A nanobody against a mixed polar and apolar site on a probable 2-phosphosulfolactate phosphatase

A protein surface that mixes oily and charged groups poses a double problem. A binder has to cover the apolar side chains closely enough to exclude water, while leaving nearby charges either solvated or suitably paired. The site considered here, on the probable 2-phosphosulfolactate phosphatase of a Bacillota bacterium, was of this kind: a methionine and several aromatic rings lay among glutamates and arginines. The binder was a nanobody (VHH). All structures and outcomes described here were predicted by a model, and none was measured.

Target sequence: MRADVILSPGEYGLHELARKTAIVIDVFRFTTTVLTALEAGMERFFPVMEIEEAWAMKERYPDYFLAGERQALRIPGFDFGNSPLEHHGKLYPGGMLVCSTTNGTRAIYGARGSQEVVLASLRSARAVASYVQKQGRDVVMFPAGLKGTYSLEDTWCAGLILSDLKPRNLGDGAKTARLVYEGIPLDQLRASAHGERLQSLGLHDDLAFCLELNASSGVIVWDQESGWGAMAR

Starting nanobody: QVQLVESGGGLVQPGGRLRLSCAASGFTYIPLFMQWYRQSPGTERELVAAILVPDGRTDYGDSVKGRFTISRDNAKTTVYLEMNSLKPEDTATYYCSALQGGKNYWGRGTQVTVSS

Folding the sequences together gives this model.
């Protein structure tokens, strides 16, 4: 197995994706939040790029839930923001969730053309590594970044996944992600640009939740043909 | 550039059938929704049918339910409107639209005339 990491969102589209598994990572907070919503019983989620698209979905399907953020705050009129704690310990049996964020939805759509698209977070890193290992395909990881730039915590999560996956061949992005994982203690991710932003907004509990390692066995697959994502099991 | 090209309009007798097509090109991604609207002179455009393009779910305006069917091709680049049991009230210019990136795109329209 060969693995690589696309370190910056600006490089989406510069990598061959055919016959590969894409792993989308948005630790603070999107992929963590979606995992937690599905664990709370949401049946599926549908990522959209724009707020207007979420409203168009709601207009036609009034029973769907809307989740999303701009500037880390819940979009006015949406049912949820982008906090995993809105879902943790709750129950939404059979709910359909439409999601609009800036970084995470761009990363999901950037992974189109892959054989399979999987979402990962620090909470699911080992479960994702195990799932992807069973598939046996080459891997490309998509850190979502922050405002189109490199993300320390997403790169660190990619390195964590690589430590479990142990691929035979690493691209240069994967070599970099491994070094980031090996060289930076987990707690130092609080000092990342995104981590500091969340703290400045009083979202310390969200940050702590997103930093829990391997607390979930859930694996999320996004079906690019239907536009829906769900738990693999 | 983004283009939506409608075809299949024409003159038909009441009770007749037509099939409209809308070919979409120039989109970077498959649109979220593709839709048919219609407009008669002196009226506002009204929604006729919509399809959630990735998933294939459909919706219809009340006046056409059971008579019209929206569908898409396997490549999800063309949508169709099968119009059955046509009535004089269905006479309008039919417009294709697509929602992508939060923006609506419109075709030029195709005329449907239902007249004895």
């Amino acid at each position: 197995m060969r693995a690589d990491v696309i370190l910056s969102p600006g490089e989406y589209g510069l990598h061959e994706l055919a016959r590969k598994t894409a792993i989308v990572i948005d630790v603070f907070r999107f992929t963590t939040t979606v995992l937690t919503a599905l664990e709370a019983g949401m049946e599926r989620f549908f990522p959209v790029m724009e707020i207007e698209e979420a409203w168009a979905m709601k207009e036609r399907y009034p029973d769907y839930f809307l989740a999303g953020e701009r500037q880390a705050l819940r979009i006015p009129g949406f049912d949820f923001g982008n906090s995993p704690l809105e879902h943790h310990g709750k129950l939404y049996p059979g709910g359909m969730l439409v999601c609009s964020t800036t970084n995470g939805t761009r990363a999901i759509y950037g992974a189109r053309g892959s054989q399979e698209v999987v979402l990962a977070s620090l909470r699911s890193a080992r479960a994702v590594a195990s799932y992807v290992q069973k598939q046996g395909r080459d891997v490309v990881m998509f850190p979502a970044g922050l405002k189109g730039t490199y993300s320390l915590e997403d790169t660190w999560c990619a390195g964590l996944i690589l430590s479990d996956l142990k691929p035979r061949n690493l691209g240069d992005g994967a070599k970099t992600a491994r070094l980031v994982y090996e060289g930076i203690p987990l707690d130092q991710l609080r000092a990342s640009a995104h981590g500091e932003r969340l703290q400045s907004l009083g979202l310390h509990d969200d940050l702590a939740f997103c930093l829990e390692l391997n607390a979930s066995s859930g694996v999320i697959v996004w079906d690019q043909e239907s536009g829906w994502g769900a738990m693999a099991r | 550039q983004v283009q939506l090209v409608e075809s299949g309009g024409g003159l038909v007798q009441p009770g007749g059938r037509l099939r409209l097509s809308c070919a979409a090109s120039g989109f970077t991604y498959i649109p979220l929704f593709m839709q048919w609207y219609r407009q008669s002179p002196g009226t506002e455009r009204e929604l006729v049918a919509a399809i959630l393009v990735p998933d294939g779910r459909t919706d219809y305006g009340d006046s056409v339910k059971g008579r019209f069917t929206i569908s898409r091709d396997n490549a999800k680049t063309t949508v169709y409107l099968e119009m059955n049991s046509l009535k004089p009230e269905d006479t309008a210019t039919y417009y294709c639209s697509a929602l992508q990136g939060g923006k609506n795109y419109w075709g030029r329209g195709t005329q449907v005339t239902v007249s004895s």

Residues are numbered sequentially along each chain, without an antibody numbering scheme. Much of the site was helical, including the target's E52, E53, A56, M57 and R60. Strands contributed F46 and W228, and loops supplied E50, Y61, Y64, R112, E225 and S226.

In the starting model, the nanobody's CDR1 laid L32 and F33 around the target's M57, while its Q35 hydrogen-bonded to the target's R60. CDR2 stretched from the target's Y61 and Y64 across to W228, and CDR3 met the target's E53. The framework residue K76 formed a salt bridge with the target's E225. A script chose the mutations, and each variant was built on the running best and compared with it.

The variant G101E, in CDR3, ranked higher than the starting design. The glycine had made a backbone hydrogen bond to the target's E53, and the glutamate kept that bond without adding a contact. A new negative charge near the target's E50 and E53 was not an obvious asset, and the contacts did not explain the gain. G101E was carried forward.

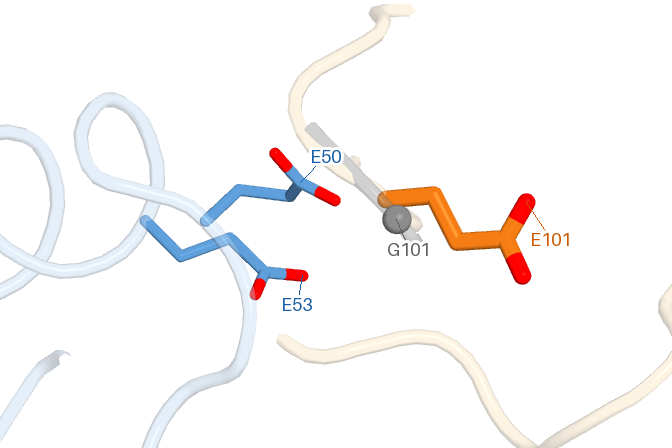
G101E beside the target's E50 and E53, with the old side chain in gray, the new one in orange and target residues in blue. Only one of the repeated predictions is pictured each time, with dashes for its possible hydrogen bonds; the discussion ignores those that don't recur across predictions.

L32V, in CDR1, was predicted to be severely damaging. In the running best, the leucine lay against the target's F46, E53 and M57, bridging a strand and a helix. With valine, the model could not place the nanobody reliably, so no new contacts could be assigned. Valine is one carbon shorter and branches next to the backbone, and it may have been unable to fill the same space.

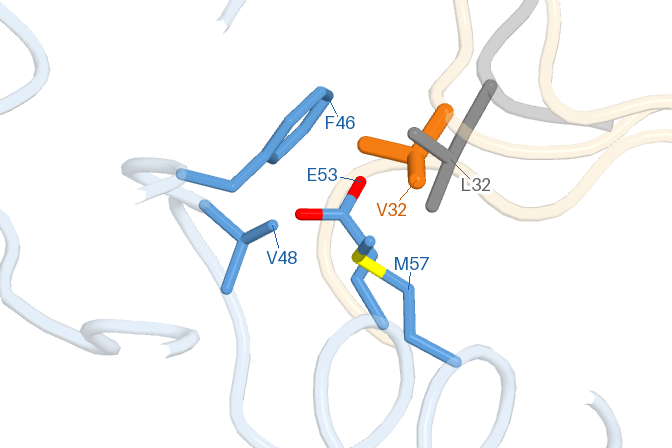
L32V with the target's F46, V48, E53 and M57.

L32A, at the same position, was also far inferior by the score. Again no trustworthy arrangement of the complex emerged. Alanine's single methyl group would offer little to the target's F46 and M57, which suggested that apolar character alone was insufficient and that leucine's size and shape mattered.

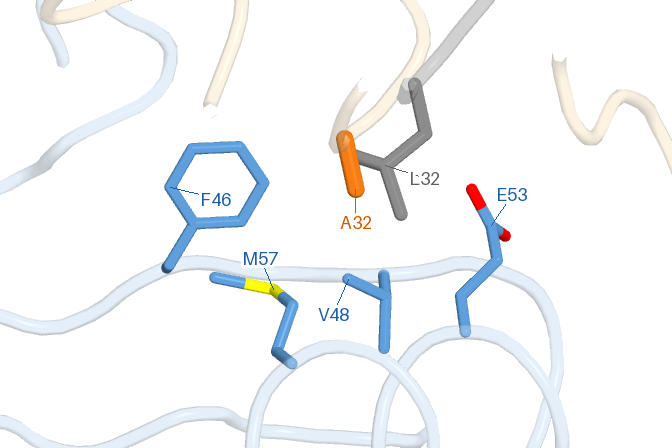
L32A with the target's F46, V48, E53 and M57.

The CDR3 mutation Q100S was predicted to be advantageous. Glutamine had only grazed the target's E53, and serine did the same. The new contact appeared elsewhere, as a hydrogen bond from the nanobody's D59, in CDR2, to the target's Y61. The smaller side chain may have let the nanobody settle a little differently, although the local contacts revealed no cause. The running best now carried G101E+Q100S.

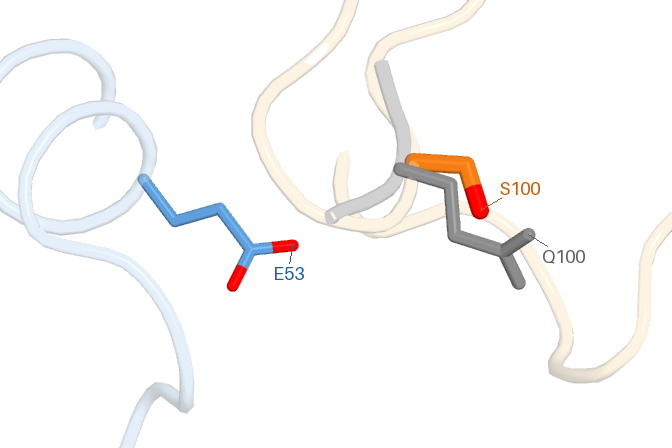
Q100S with the target's E53.

A50D, in CDR2, ranked lower than this design. Alanine had made only marginal contact with the target's R60, whereas aspartate formed a salt bridge with it. The nanobody's Y29 and L52 also gained contacts with the target's Y109 and Y61, respectively. However, its D59 lost the hydrogen bond to the target's Y61, and its K76 lost both the salt bridge and the hydrogen bond to the target's E225. One ion pair had thus been gained and another surrendered. Since the nanobody's Q35 and D59 already attended the target's R60, a further partner may not have repaid the cost of shedding its water.

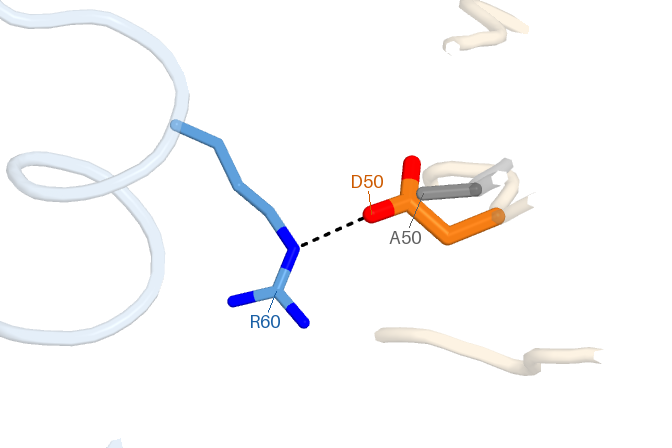
A50D with the target's R60.

With P54N, also in CDR2, the design was inferior by the score. The proline ring had rested against the target's F46 and S226, and asparagine retained only S226. The neighbouring D55 of the nanobody lost its close packing with the target's S226 and W228, although Y29 reached the target's Y109. Proline offers an apolar surface and restricts the backbone, so it plausibly both covered the phenylalanine and held the next residue in place.

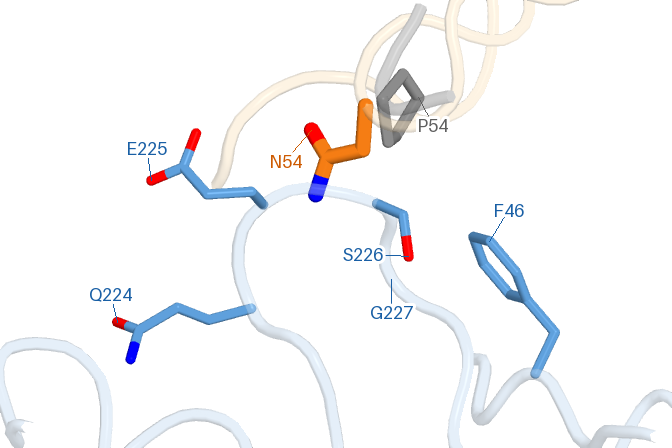
P54N with the target's F46, Q224, E225, S226 and G227.

E101I revisited the CDR3 position changed earlier and ranked lower. Isoleucine preserved the backbone hydrogen bond to the target's E53 and added contact with the target's E50, but the bond between the nanobody's D59 and the target's Y61 disappeared. Glycine, glutamate and isoleucine all made the same backbone bond, so it could not account for their differences. An oily side chain may have been a poor neighbour for a carboxylate, despite the extra contact. Glutamate stayed.

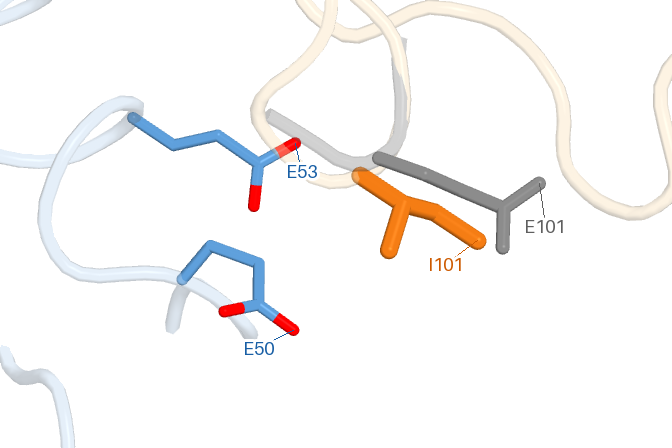
E101I with the target's E50 and E53.

At the next position in CDR3, G102A was predicted to be strongly damaging. Glycine had skimmed the target's E50, E52 and E53. Alanine pressed more closely against E50 and E52, while the nanobody's L99 lost its contact with the target's E53. The loop may have had too little room for even a methyl group, or it may have needed a backbone conformation that glycine adopts most easily.

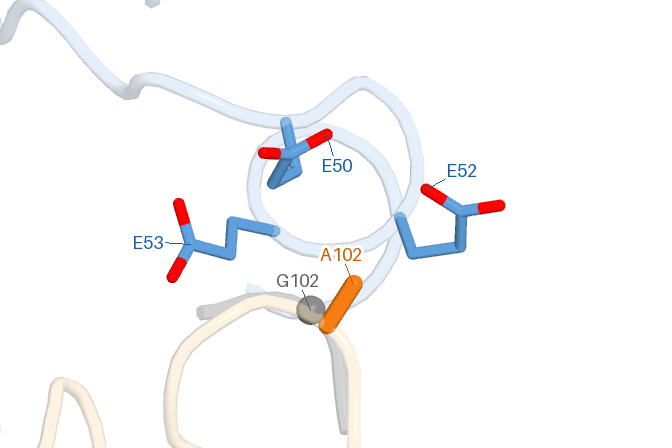
G102A with the target's E50, E52 and E53.

The variant D55Q, in CDR2, ranked far lower. Aspartate had fitted against the target's S226 and W228 and hydrogen-bonded to the latter. Glutamine kept a hydrogen bond to W228 but lost both packing contacts, and a new contact between the nanobody's Y29 and the target's Y109 did not compensate. The hydrogen bond alone was therefore not enough. Aspartate's shorter reach, its charge or both probably suited this edge of the site.

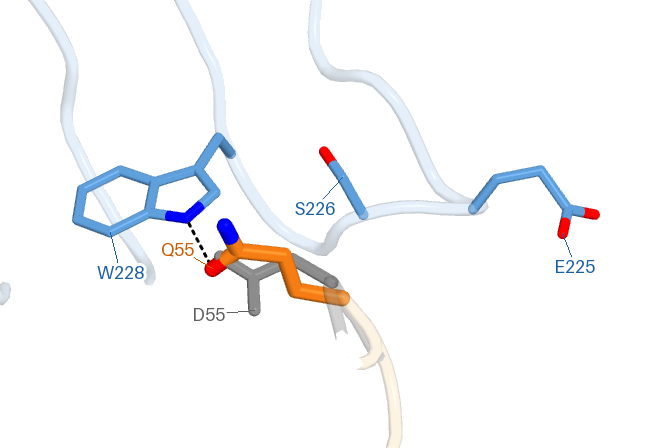
D55Q with the target's E225, S226 and W228.

L52I exchanged a CDR2 residue for its isomer, and the result was greatly inferior by the score. Leucine had touched the target's F46 and M57, whereas isoleucine kept M57 and traded F46 for Y61. The disturbance spread: the nanobody's L32 lost the target's M57, and its F33 and D59 lost their contacts with the target's Y61. There were gains as well, with the nanobody's Y29 meeting the target's Y109 and its D55 forming a main-chain hydrogen bond with the target's S226. Even so, moving one methyl branch appeared sufficient to upset a cluster of interlocking side chains.

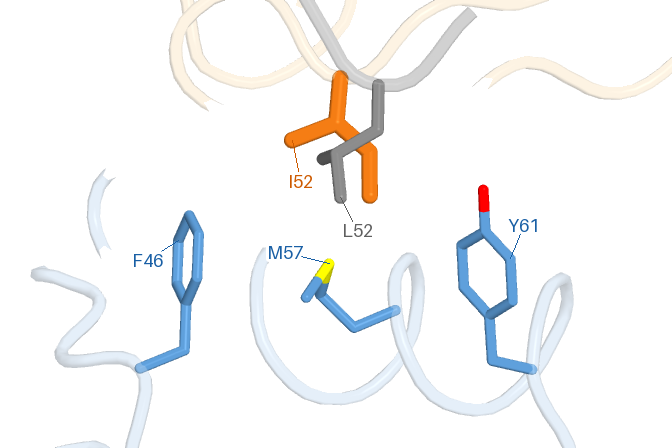
L52I with the target's F46, M57 and Y61.

Further along CDR2, R57F was predicted to be highly damaging. The arginine had lain against the target's Y61 and hydrogen-bonded to the target's Y64. The phenylalanine variant yielded no dependable model of the complex. An aromatic ring might seem a natural partner for two tyrosines, but it cannot donate a conventional hydrogen bond. Arginine's combination of a flexible chain and a flat, charged tip was probably the better match.

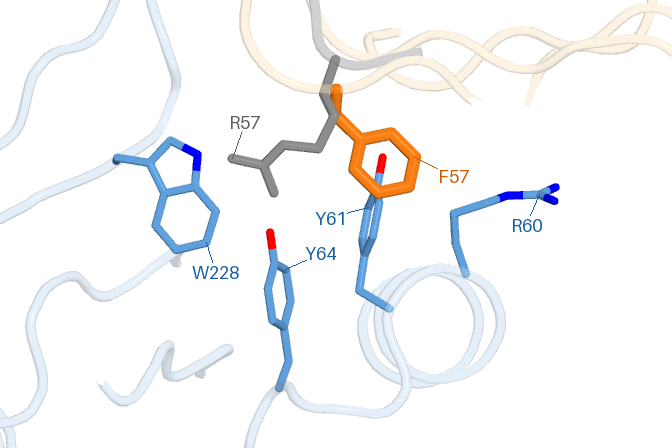
R57F, with the variant laid onto the earlier design's pose, beside the target's R60, Y61, Y64 and W228.

Y29I, in CDR1, was predicted to be tolerated, leaving the ranking essentially unchanged. Tyrosine had lain against the target's R112, and isoleucine only brushed it. Aromatic rings often pair favorably with arginine, but this pairing seemed to contribute little. With no clear gain, the running best kept its tyrosine.

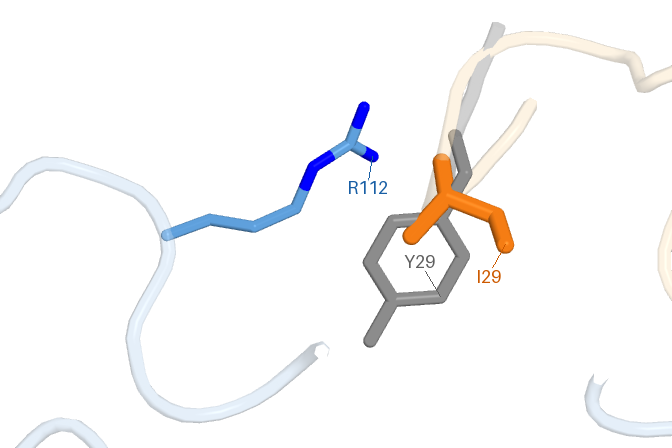
Y29I with the target's R112.

G102E, in CDR3, ranked far below the running best. The nanobody adopted a different pose, in which the glutamate hydrogen-bonded to the target's Q71 through both backbone and side-chain contacts, in place of glycine's light touch on the target's E50, E52 and E53. Repulsion from those three carboxylates may have contributed. Neutral alanine had also fared badly, however, so a need for glycine's small size or flexibility explained the two results more simply.

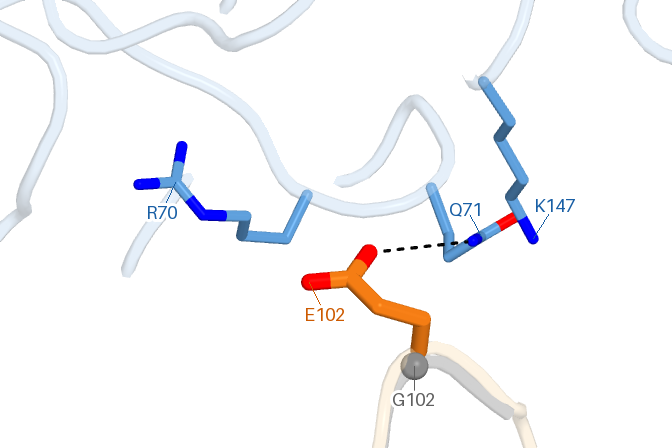
G102E, with the old binder laid onto the new pose, beside the target's R70, Q71 and K147.

The CDR1 variant L32R was far inferior by the score. Leucine's contacts with the target's F46, E53 and M57 gave way to a complex too uncertain to interpret. Arginine could in principle have paired with E53, but it would also have brought a charge against the two apolar side chains. Together with valine and alanine, it pointed to a position that needed both hydrophobicity and the right dimensions.

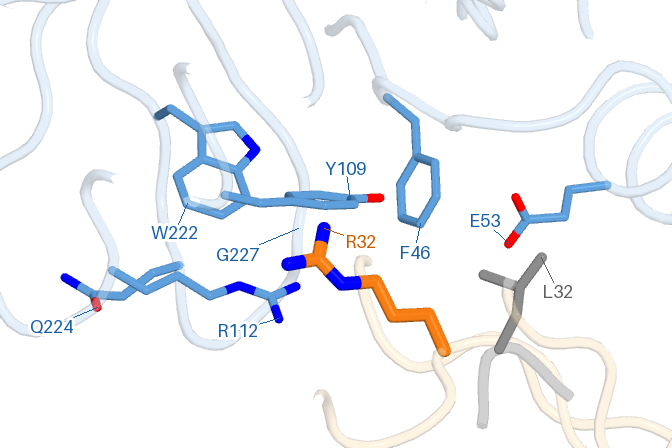
L32R with the target's F46, E53, Y109, R112, W222, Q224 and G227.

The best design overall was G101E+Q100S. It ranked far higher than the starting nanobody, although its interface was predicted with only moderate confidence.

Final nanobody: QVQLVESGGGLVQPGGRLRLSCAASGFTYIPLFMQWYRQSPGTERELVAAILVPDGRTDYGDSVKGRFTISRDNAKTTVYLEMNSLKPEDTATYYCSALSEGKNYWGRGTQVTVSS

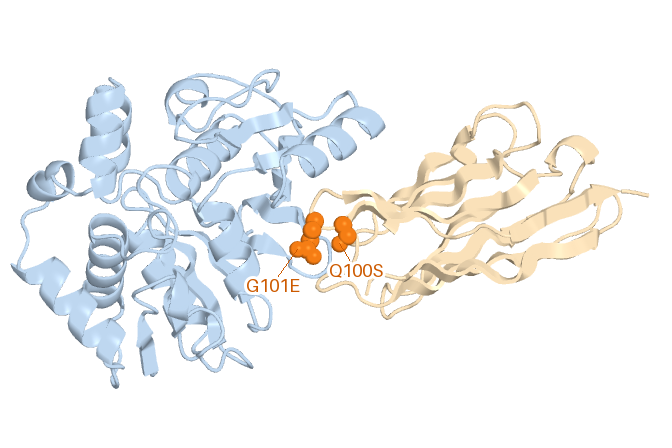
The final complex, with the target in pale blue, the nanobody in pale orange and the side chains that differ from the start as orange spheres.

Taken together, the predictions favored a closely fitted apolar centre, with the nanobody's L32 and L52 over the target's F46 and M57 and its P54 against F46. Around this centre they favored specific polar partners: the short, acidic D55 for the target's S226 and W228, and R57 for the target's Y61 and Y64. The nanobody's F33, Q35, D59, K76 and L99 also made contacts but were never mutated, so their importance remained untested. Beside the target's glutamates, the preferred CDR3 residues were a small serine at 100, glutamate at 101 and glycine at 102, while position 29 in CDR1 accepted either tyrosine or isoleucine.

The changes to avoid, according to the predictions, were shortening, rebranching or charging the nanobody's central leucines, adding a side chain at 102 or an acid at 50, and replacing the residues at 54, 55 and 57 with ones that kept only part of their chemistry. On this target, preserving the existing fit generally counted for more than gaining a new contact.